Recognition of a TIGR03643 family protein by an antibody Fv

The target is a bacterial protein of the TIGR03643 family, and the sequence used here may represent one domain of it: MKSNQLNFEDIERIIEMAWEDDIPFDAIEAQYGLKEQQVIELMRSRLKPSSFKMWRKRVSGRKTKHEKKNQT

Its binding site is mostly helical, with exposed hydrophobic side chains along one stretch rich in acidic residues and another rich in basic ones. The binder is an antibody Fv with a heavy chain (HC) and a light chain (LC), and it starts from this sequence: VH: QVQLVESGGGSVQPGRSLRLSCEASGFTFSDYIMHWVRQPPGKGLEWVSSILDDGDFTAYADSVKGRFTISRDNARNSLYLQMNSLRLEDTAFYYCAKLLPTRGRSDSGMGYWGQGTLVTVSS VL: QSVLTQPPSASGTPGQRVTISCSGSSSNGVALKRYWYQQLPGTAPKLLIYRDSNRPSGVPDRFSGSRSGTSASLAISGLRSEDEADYYCAAGPLYDLLAWVFGTGTKVTVL

Predicted starting complex, target first:
């Protein structure tokens, strides 16, 4: 019923959080209910292909993306 | 005491090439995304190109794709713009710009700008 | 077509409030967040507002930004003669990570 509660503002905030080096995927899940794979799919659908590749490269090299928010 | 100094501008005929340089000081150059923005005299700002901190990724405005190439030399604190097949519409002041220092975010805005170098394309 | 449209001019007398609009659409590939730049005659642009409403250090609080959807506004309260300049909105970089779009520009005249 309320599966489409993410508006444009929510989607842009999720993308911003995904780009930030020190915001882990757990924080995105806590705030918006999206698991890491769902964030990856959102990023793939919203970014240009070259920007998605850049984001994937940055995320794979960032330890903070897979840490609990309180640990840093 | 961030400083960005552009050079290499001049007057050229259509179809010719120029190479612009931007020398950076006062910050760790290799940590920052860098940008070229241009402004035709008396007209508005137009983003031209950006390059990631290590140089692995670049982006270009549609108006310059295939003709302009951005590059950097982190050992020399230098940013470059190779401009080939120049057109009358490429006449502009060319600025290099650096983001505000806000935790390495690409969305903090261009807080530091050079003074610009003029490129004039005319026959 | 990635265009941010601004009025070509705006004016006011000292002490007045002047607003400048900036319109675009996320369906045109333009991100929602807005940035504002001031360009005094003969100088490089200066960042006034980033991510809709944030002021960098050194920018007076009489400059304020706001956004609702794809429409953004810069307000200059307490207008001073030194505010006579060109003002550009911008959008960047979210969907095309490195790319920026500048608005058409607004010349502000202090009468």
């Amino acid at each position: 019923m309320k599966s489409n509660q993410l508006n444009f503002e929510d989607i842009e905030r999720i993308i911003e959080m995904a780009w930030e080096d020190d915001i882990p995927f757990d924080a995105i899940e806590a705030q918006y209910g999206l698991k890491e794979q769902q964030v990856i799919e959102l990023m793939r659908s919203r970014l240009k292909p070259s920007s998605f590749k850049m984001w994937r490269k940055r995320v794979s090299g960032r330890k903070t993306k897979h840490e609990k928010k309180n640990q840093t | 005491q961030v400083q960005l100094v552009e050079s290499g501008g001049g007057s050229v005929q259509p179809g010719r090439s120029l190479r612009l340089s931007c020398e950076a000081s006062g910050f760790t150059f290799s940590d920052y995304i860098m940008h070229w923005v241009r402004q035709p005299p008396g007209k508005g700002l137009e983003w031209v190109s950006s390059i990631l901190d290590d140089g692995d990724f670049t982006a270009y405005a549609d108006s310059v794709k295939g003709r302009f190439t951005i590059s950097r030399d982190n050992a020399r604190n230098s940013l470059y713009l190779q401009m080939n097949s120049l057109r009358l519409e490429d006449t502009a002041f060319y600025y290099c710009a650096k983001l505000l220092p806000t935790r390495g975010r690409s969305d903090s805005g261009m807080g530091y700008w050079g003074q610009g170098t003029l490129v004039t394309v005319s026959s | 077509q990635s265009v941010l449209t601004q009025p070509p001019s705006a004016s006011g007398t000292p002490g007045q409030r002047v607003t400048i609009s900036c319109s675009g659409s996320s369906s045109n590939g333009v991100a929602l967040k807005r940035y504002w730049y001031q360009q005094l005659p003969g100088t490089a642009p200066k960042l006034l507002i980033y991510r809709d409403s944030n002021r960098p250090s050194g920018v007076p609080d009489r400059f304020s930004g706001s956004r609702s959807g794809t429409s953004a506004s810069l307000a200059i309260s307490g207008l001073r003669s030194e505010d006579e300049a060109d003002y550009y909105c911008a959008a960047g970089p979210l969907y095309d990570l490195l790319a920026w779009v500048f608005g058409t520009g607004t010349k502000v005249t202090v009468l």

Binder residues carry the prefix HC or LC and are numbered sequentially along each chain, not by an antibody scheme. All structures and effects on binding are computed rather than measured. Each trial is compared with the parent sequence, meaning the best design up to that point.

In the starting model, HC CDR2 meets target Lys53, Met54 and Lys57, while LC CDR1 lies against target Phe8 and Glu12. LC CDR3 spans the acidic and basic stretches, with LC Leu97 resting on target Trp19, Ser51 and Met54.

The first trial, LC Asp96→Ser, is predicted to weaken binding greatly. In the parent, this CDR3 aspartate lies against target Lys48 and forms a salt bridge with it. Serine is shorter and uncharged, so loss of the ion pair is a likely cause, although the variant cannot be placed on the target reliably enough to read its contacts.

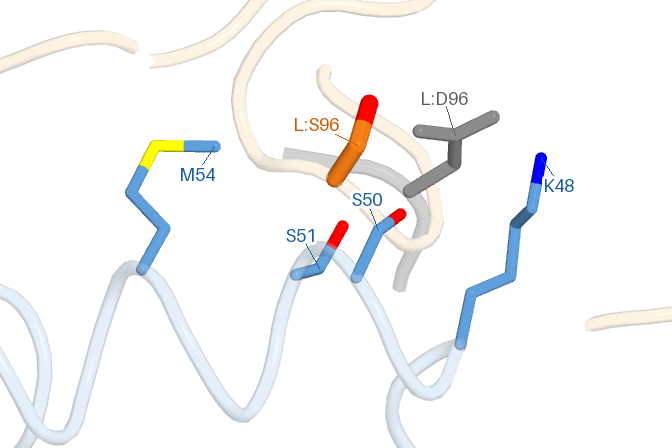
LC Asp96→Ser is overlaid on the parent pose, with the old side chain in gray, the new one in orange, and target Lys48, Ser50, Ser51 and Met54 in blue. These views use one predicted model apiece and draw its polar contacts as dashes; the text counts only contacts that most of the models share.

LC Leu32→Tyr gives a much poorer predicted binder. The leucine, in CDR1, fits against target Phe8 and Glu12. Tyrosine could in principle pair with the phenylalanine ring, but it is longer and more rigid, and may not fit the same space. Its actual position remains uncertain.

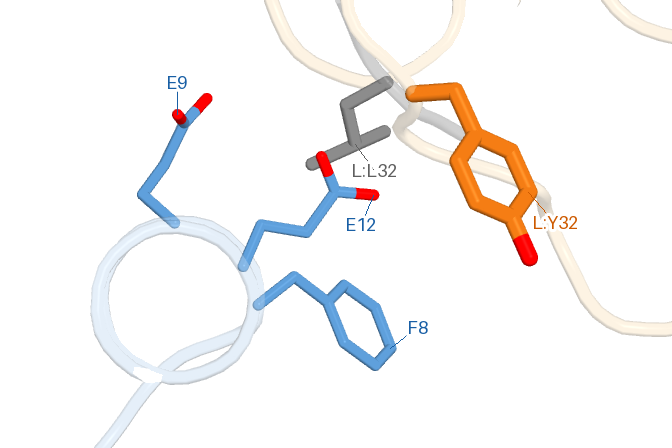
LC Leu32→Tyr is superimposed on the parent pose beside target Phe8, Glu9 and Glu12.

Made together, LC Lys33→Asn and LC Leu98→Met are predicted to weaken binding. The CDR1 lysine only grazes target Glu12 and Glu16, while the CDR3 leucine rests on target Met54. The first change removes a positive charge near an acidic surface, and the second replaces a branched side chain with a more flexible one. Either could be responsible, and there is no dependable model of the complex to help separate them.

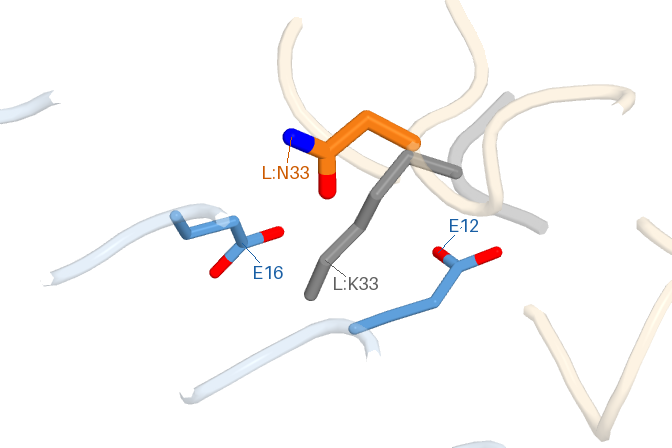
LC Lys33→Asn is overlaid on the parent pose near target Glu12 and Glu16.

With LC Asp96→Glu, predicted binding weakens sharply. Glutamate keeps the charge that pairs with target Lys48 but carries it one methylene farther out. The new arrangement is unresolved, yet this result and the serine result together suggest that the position needs both the charge and the short reach of aspartate.

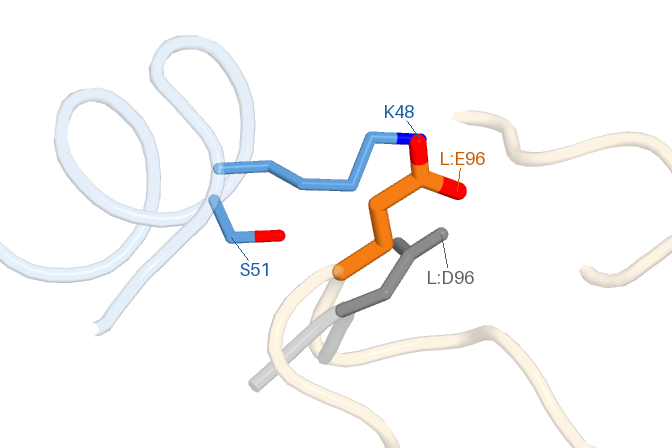
LC Asp96→Glu is shown on the parent pose with target Lys48 and Ser51.

The next trial combines LC Tyr95→His with LC Asp96→Tyr and yields a far poorer predicted binder. In the parent, LC Tyr95 lies against target Ile15 and Arg46, and its backbone hydrogen-bonds to that of target Lys48. Histidine offers less packing surface, while the neighbouring change puts a bulky neutral ring in place of a salt-bridging acid. The variant has no reliable pose. Since replacing the aspartate is costly even alone, little can be concluded about the histidine.

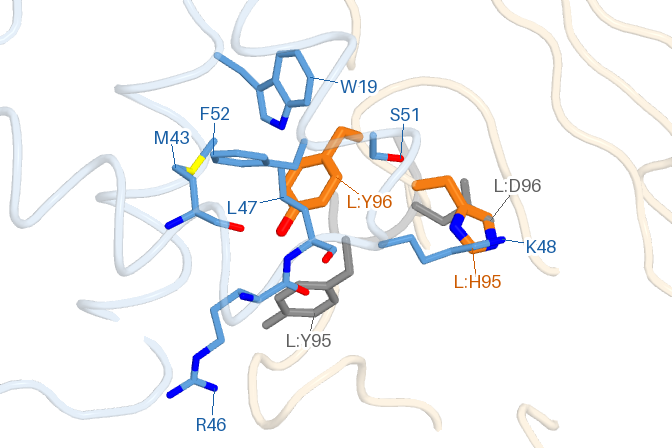
LC Tyr95→His and LC Asp96→Tyr are overlaid on the parent pose among target residues including Trp19, Arg46, Leu47 and Lys48.

HC Ile33→Val is predicted to weaken binding. This CDR1 isoleucine has no consistent contact with the target in the parent, and the valine variant cannot be positioned with confidence. The contacts do not explain why losing one methyl group matters.

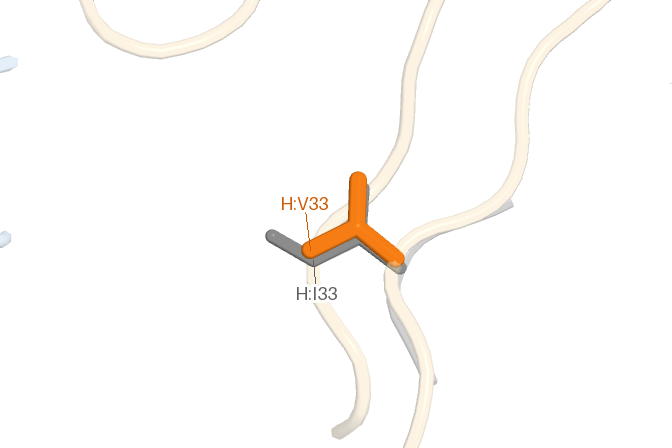
HC Ile33→Val is overlaid on the parent pose, with no target residue near enough to be drawn.

The variant carrying HC Phe57→Gln is a much poorer predicted binder. The parent's ring, in CDR2, lies across target Lys53, Met54 and Lys57. Methionine and the hydrocarbon stems of lysines can form a largely nonpolar surface, which a flexible amide probably covers poorly. Where the glutamine settles is unclear.

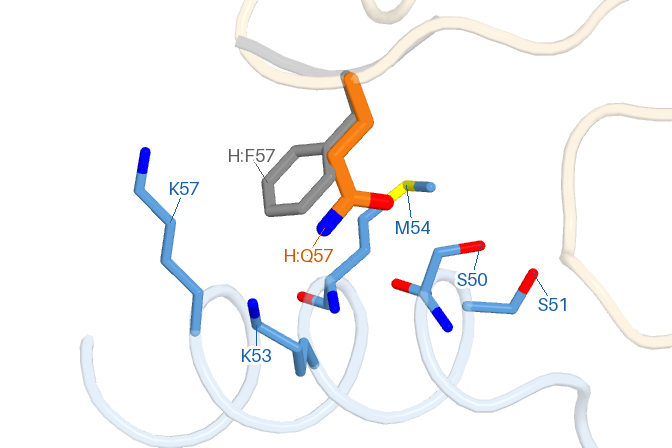
HC Phe57→Gln is superimposed on the parent pose with target Ser50, Ser51, Lys53, Met54 and Lys57.

Pairing LC Tyr95→Pro with LC Leu98→Met is predicted to weaken binding greatly. Proline removes the aromatic ring that meets target Ile15 and Arg46, and it constrains the loop where the backbone bonds to target Lys48. The methionine alters a partner of target Met54. Loop distortion is plausible, but the bound structure is uncertain and neither change is tested alone.

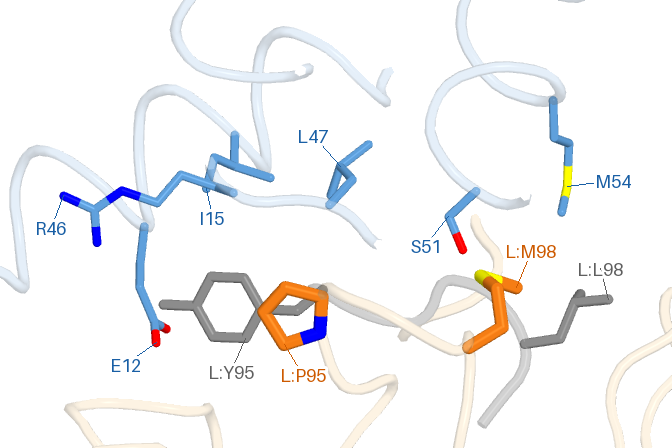
LC Tyr95→Pro and LC Leu98→Met are shown on the parent pose with target residues including Ile15, Arg46 and Met54.

HC Phe57→Met produces a far poorer predicted binder. Methionine preserves nonpolar character at the position facing target Lys53, Met54 and Lys57, but it lacks a broad, rigid face. No trustworthy pose emerges, though the outcome suggests that hydrophobicity alone is insufficient here.

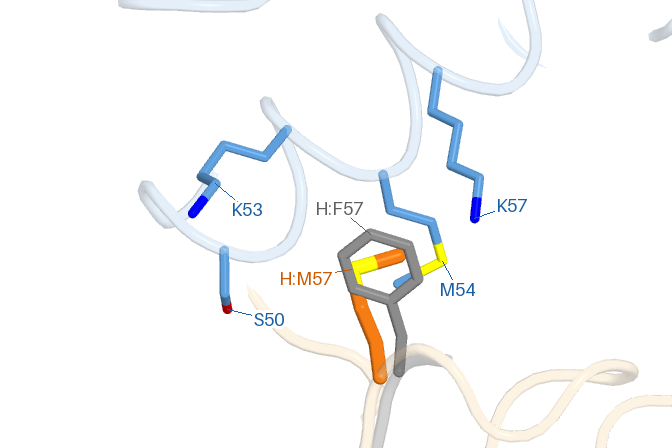
HC Phe57→Met is overlaid on the parent pose beside target Ser50, Lys53, Met54 and Lys57.

The change LC Leu32→Lys is predicted to weaken binding. It gives up the branched hydrocarbon that meets target Phe8 and Glu12, and the lysine's own contacts are uncertain. The penalty is smaller than with tyrosine, perhaps because a flexible, positive side chain is easier to accommodate beside the target's glutamates.

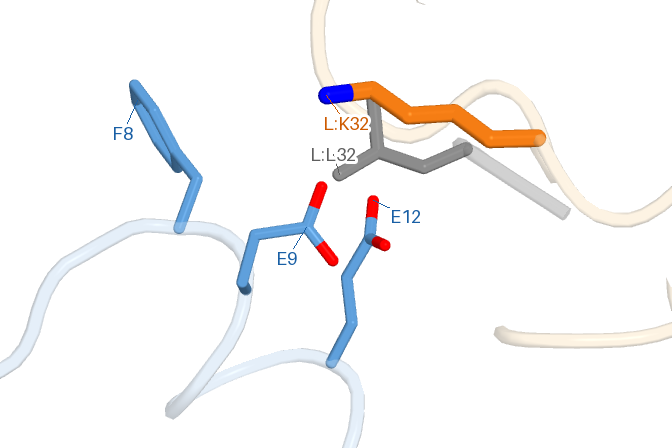
LC Leu32→Lys is shown with target Phe8, Glu9 and Glu12.

Predicted binding falls steeply with HC Phe57→Asn. Asparagine is short and polar, and probably cannot span the surface of target Lys53, Met54 and Lys57 as the ring does. As with glutamine, the model gives no settled view of the new contacts.

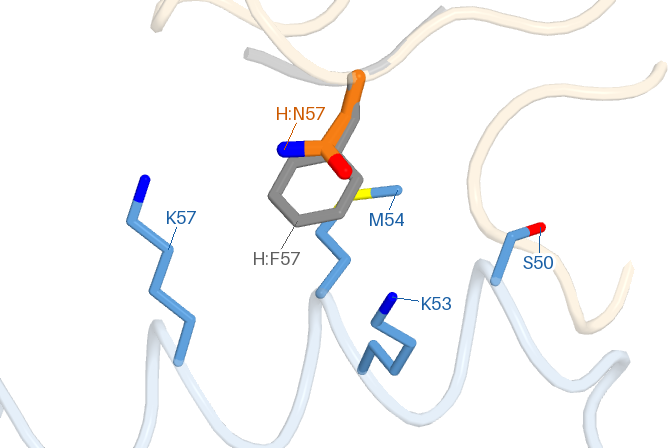
HC Phe57→Asn is superimposed on the parent pose near target Ser50, Lys53, Met54 and Lys57.

LC Leu98→Phe makes the Fv a much poorer predicted binder. The leucine shares target Met54 with LC Leu97, HC Leu52 and HC Phe57. A larger, flat side chain may crowd this cluster, although the variant's pose is too uncertain to demonstrate a clash.

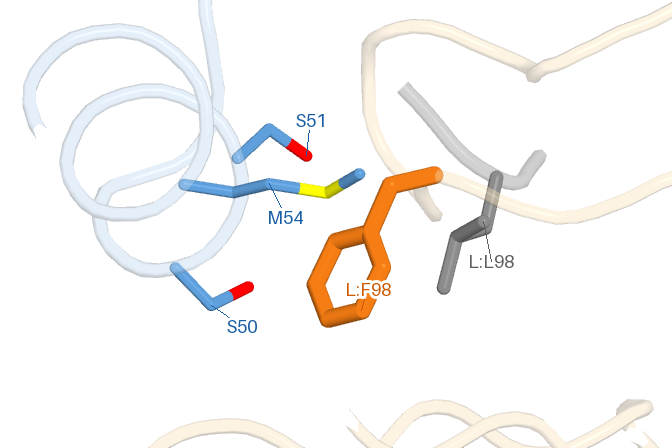
LC Leu98→Phe is shown beside target Ser50, Ser51 and Met54.

HC Phe57→His gives a poorer predicted binder, with a smaller loss than glutamine, methionine or asparagine causes. Its contacts cannot be assigned reliably, but histidine alone among these replacements retains an aromatic ring. The series suggests that the surface around target Met54 favors a flat partner, preferably a nonpolar one.

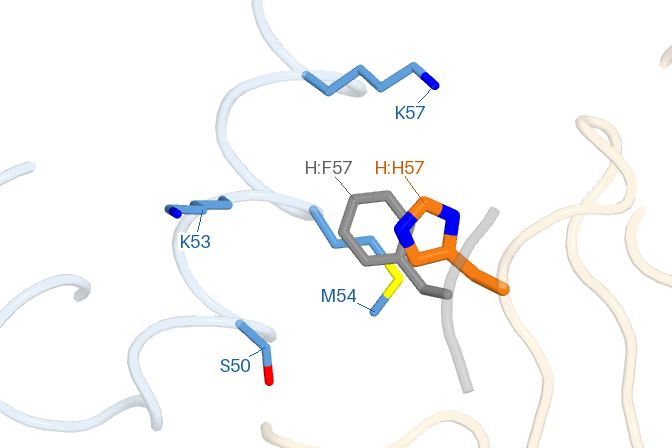
HC Phe57→His is shown with target Ser50, Lys53, Met54 and Lys57.

Made together, HC Leu52→Asn and HC Asp56→Glu are predicted to strengthen binding. Both CDR2 positions keep their partners: asparagine lies against target Met54 as leucine does, and glutamate preserves the salt bridge to target Lys57. Elsewhere, HC Arg103 in CDR3 gains packing against target Asp21. The longer acid may reach the lysine more comfortably, or the smaller amide may let the loop settle differently, but their contributions cannot be separated. Both changes are carried into the new parent sequence.

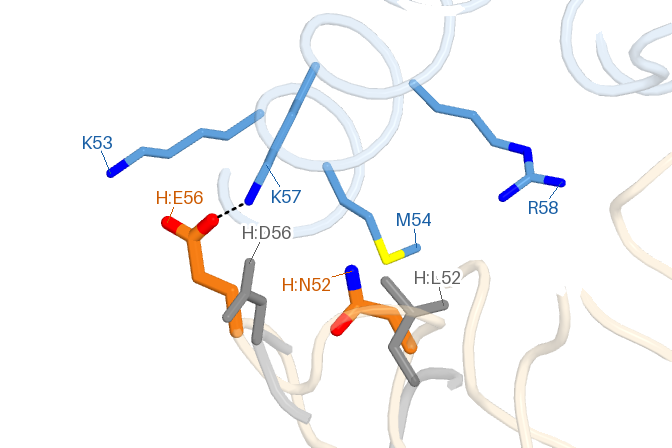
HC Leu52→Asn and HC Asp56→Glu are shown with target Lys53, Met54, Lys57 and Arg58.

On that parent, HC Asp107→Phe gives a far better predicted binder. The CDR3 aspartate has no persistent contact with the target, whereas phenylalanine lies against target Glu16 and Trp19. The ring probably helps by covering exposed tryptophan surface, and removing a negative charge near the acidic stretch may also contribute. HC Arg103 loses its packing and salt bridge with target Asp21, and LC Leu94 loses contact with target Ile15, but the predicted gain outweighs these losses. The change is kept.

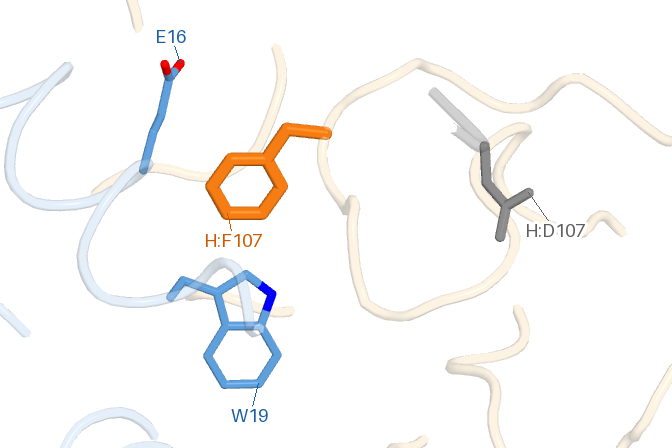
HC Asp107→Phe is shown with target Glu16 and Trp19, with the parent overlaid on the variant's pose.

The best design overall carries HC Leu52→Asn, HC Asp56→Glu and HC Asp107→Phe, with the light chain unchanged. It is a far better predicted binder than the starting design, and its interface is modelled with confidence. Its sequence is: VH: QVQLVESGGGSVQPGRSLRLSCEASGFTFSDYIMHWVRQPPGKGLEWVSSINDDGEFTAYADSVKGRFTISRDNARNSLYLQMNSLRLEDTAFYYCAKLLPTRGRSFSGMGYWGQGTLVTVSS VL: QSVLTQPPSASGTPGQRVTISCSGSSSNGVALKRYWYQQLPGTAPKLLIYRDSNRPSGVPDRFSGSRSGTSASLAISGLRSEDEADYYCAAGPLYDLLAWVFGTGTKVTVL

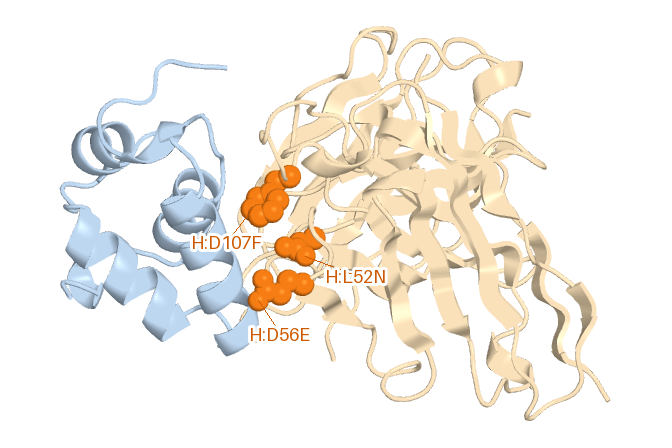
The final complex is shown with the target in pale blue, the binder in pale orange, and the side chains that differ from the start as orange spheres.

The predictions favor a binder that covers the target's exposed hydrophobic residues with side chains of suitable shape. Phenylalanine is preferred at HC 107, against target Trp19 and Glu16, and at HC 57, against target Met54 and Lys53. Leucine is the best of the residues tried at LC 32, beside target Phe8, and at LC 98, beside target Met54. LC Tyr95 and LC Leu97 add packing and backbone hydrogen bonds, though neither is tested alone. Isoleucine is preferred to valine at HC 33, which touches target Trp19 in the final model.

Around this core, the predictions favor complementary charge: aspartate at LC 96 for target Lys48, and glutamate at HC 56 for target Lys57, the latter supported only together with HC Asn52. The final model also pairs HC Asp53 and HC Asp54 with target Arg58 and Lys57, and LC Lys33 and LC Arg67 with target Glu16 and Glu9, respectively. The changes to avoid, on these predictions, are removing the ring at HC 57, putting bulky aromatics at LC 32 or LC 98, and altering either the charge or the length of LC Asp96.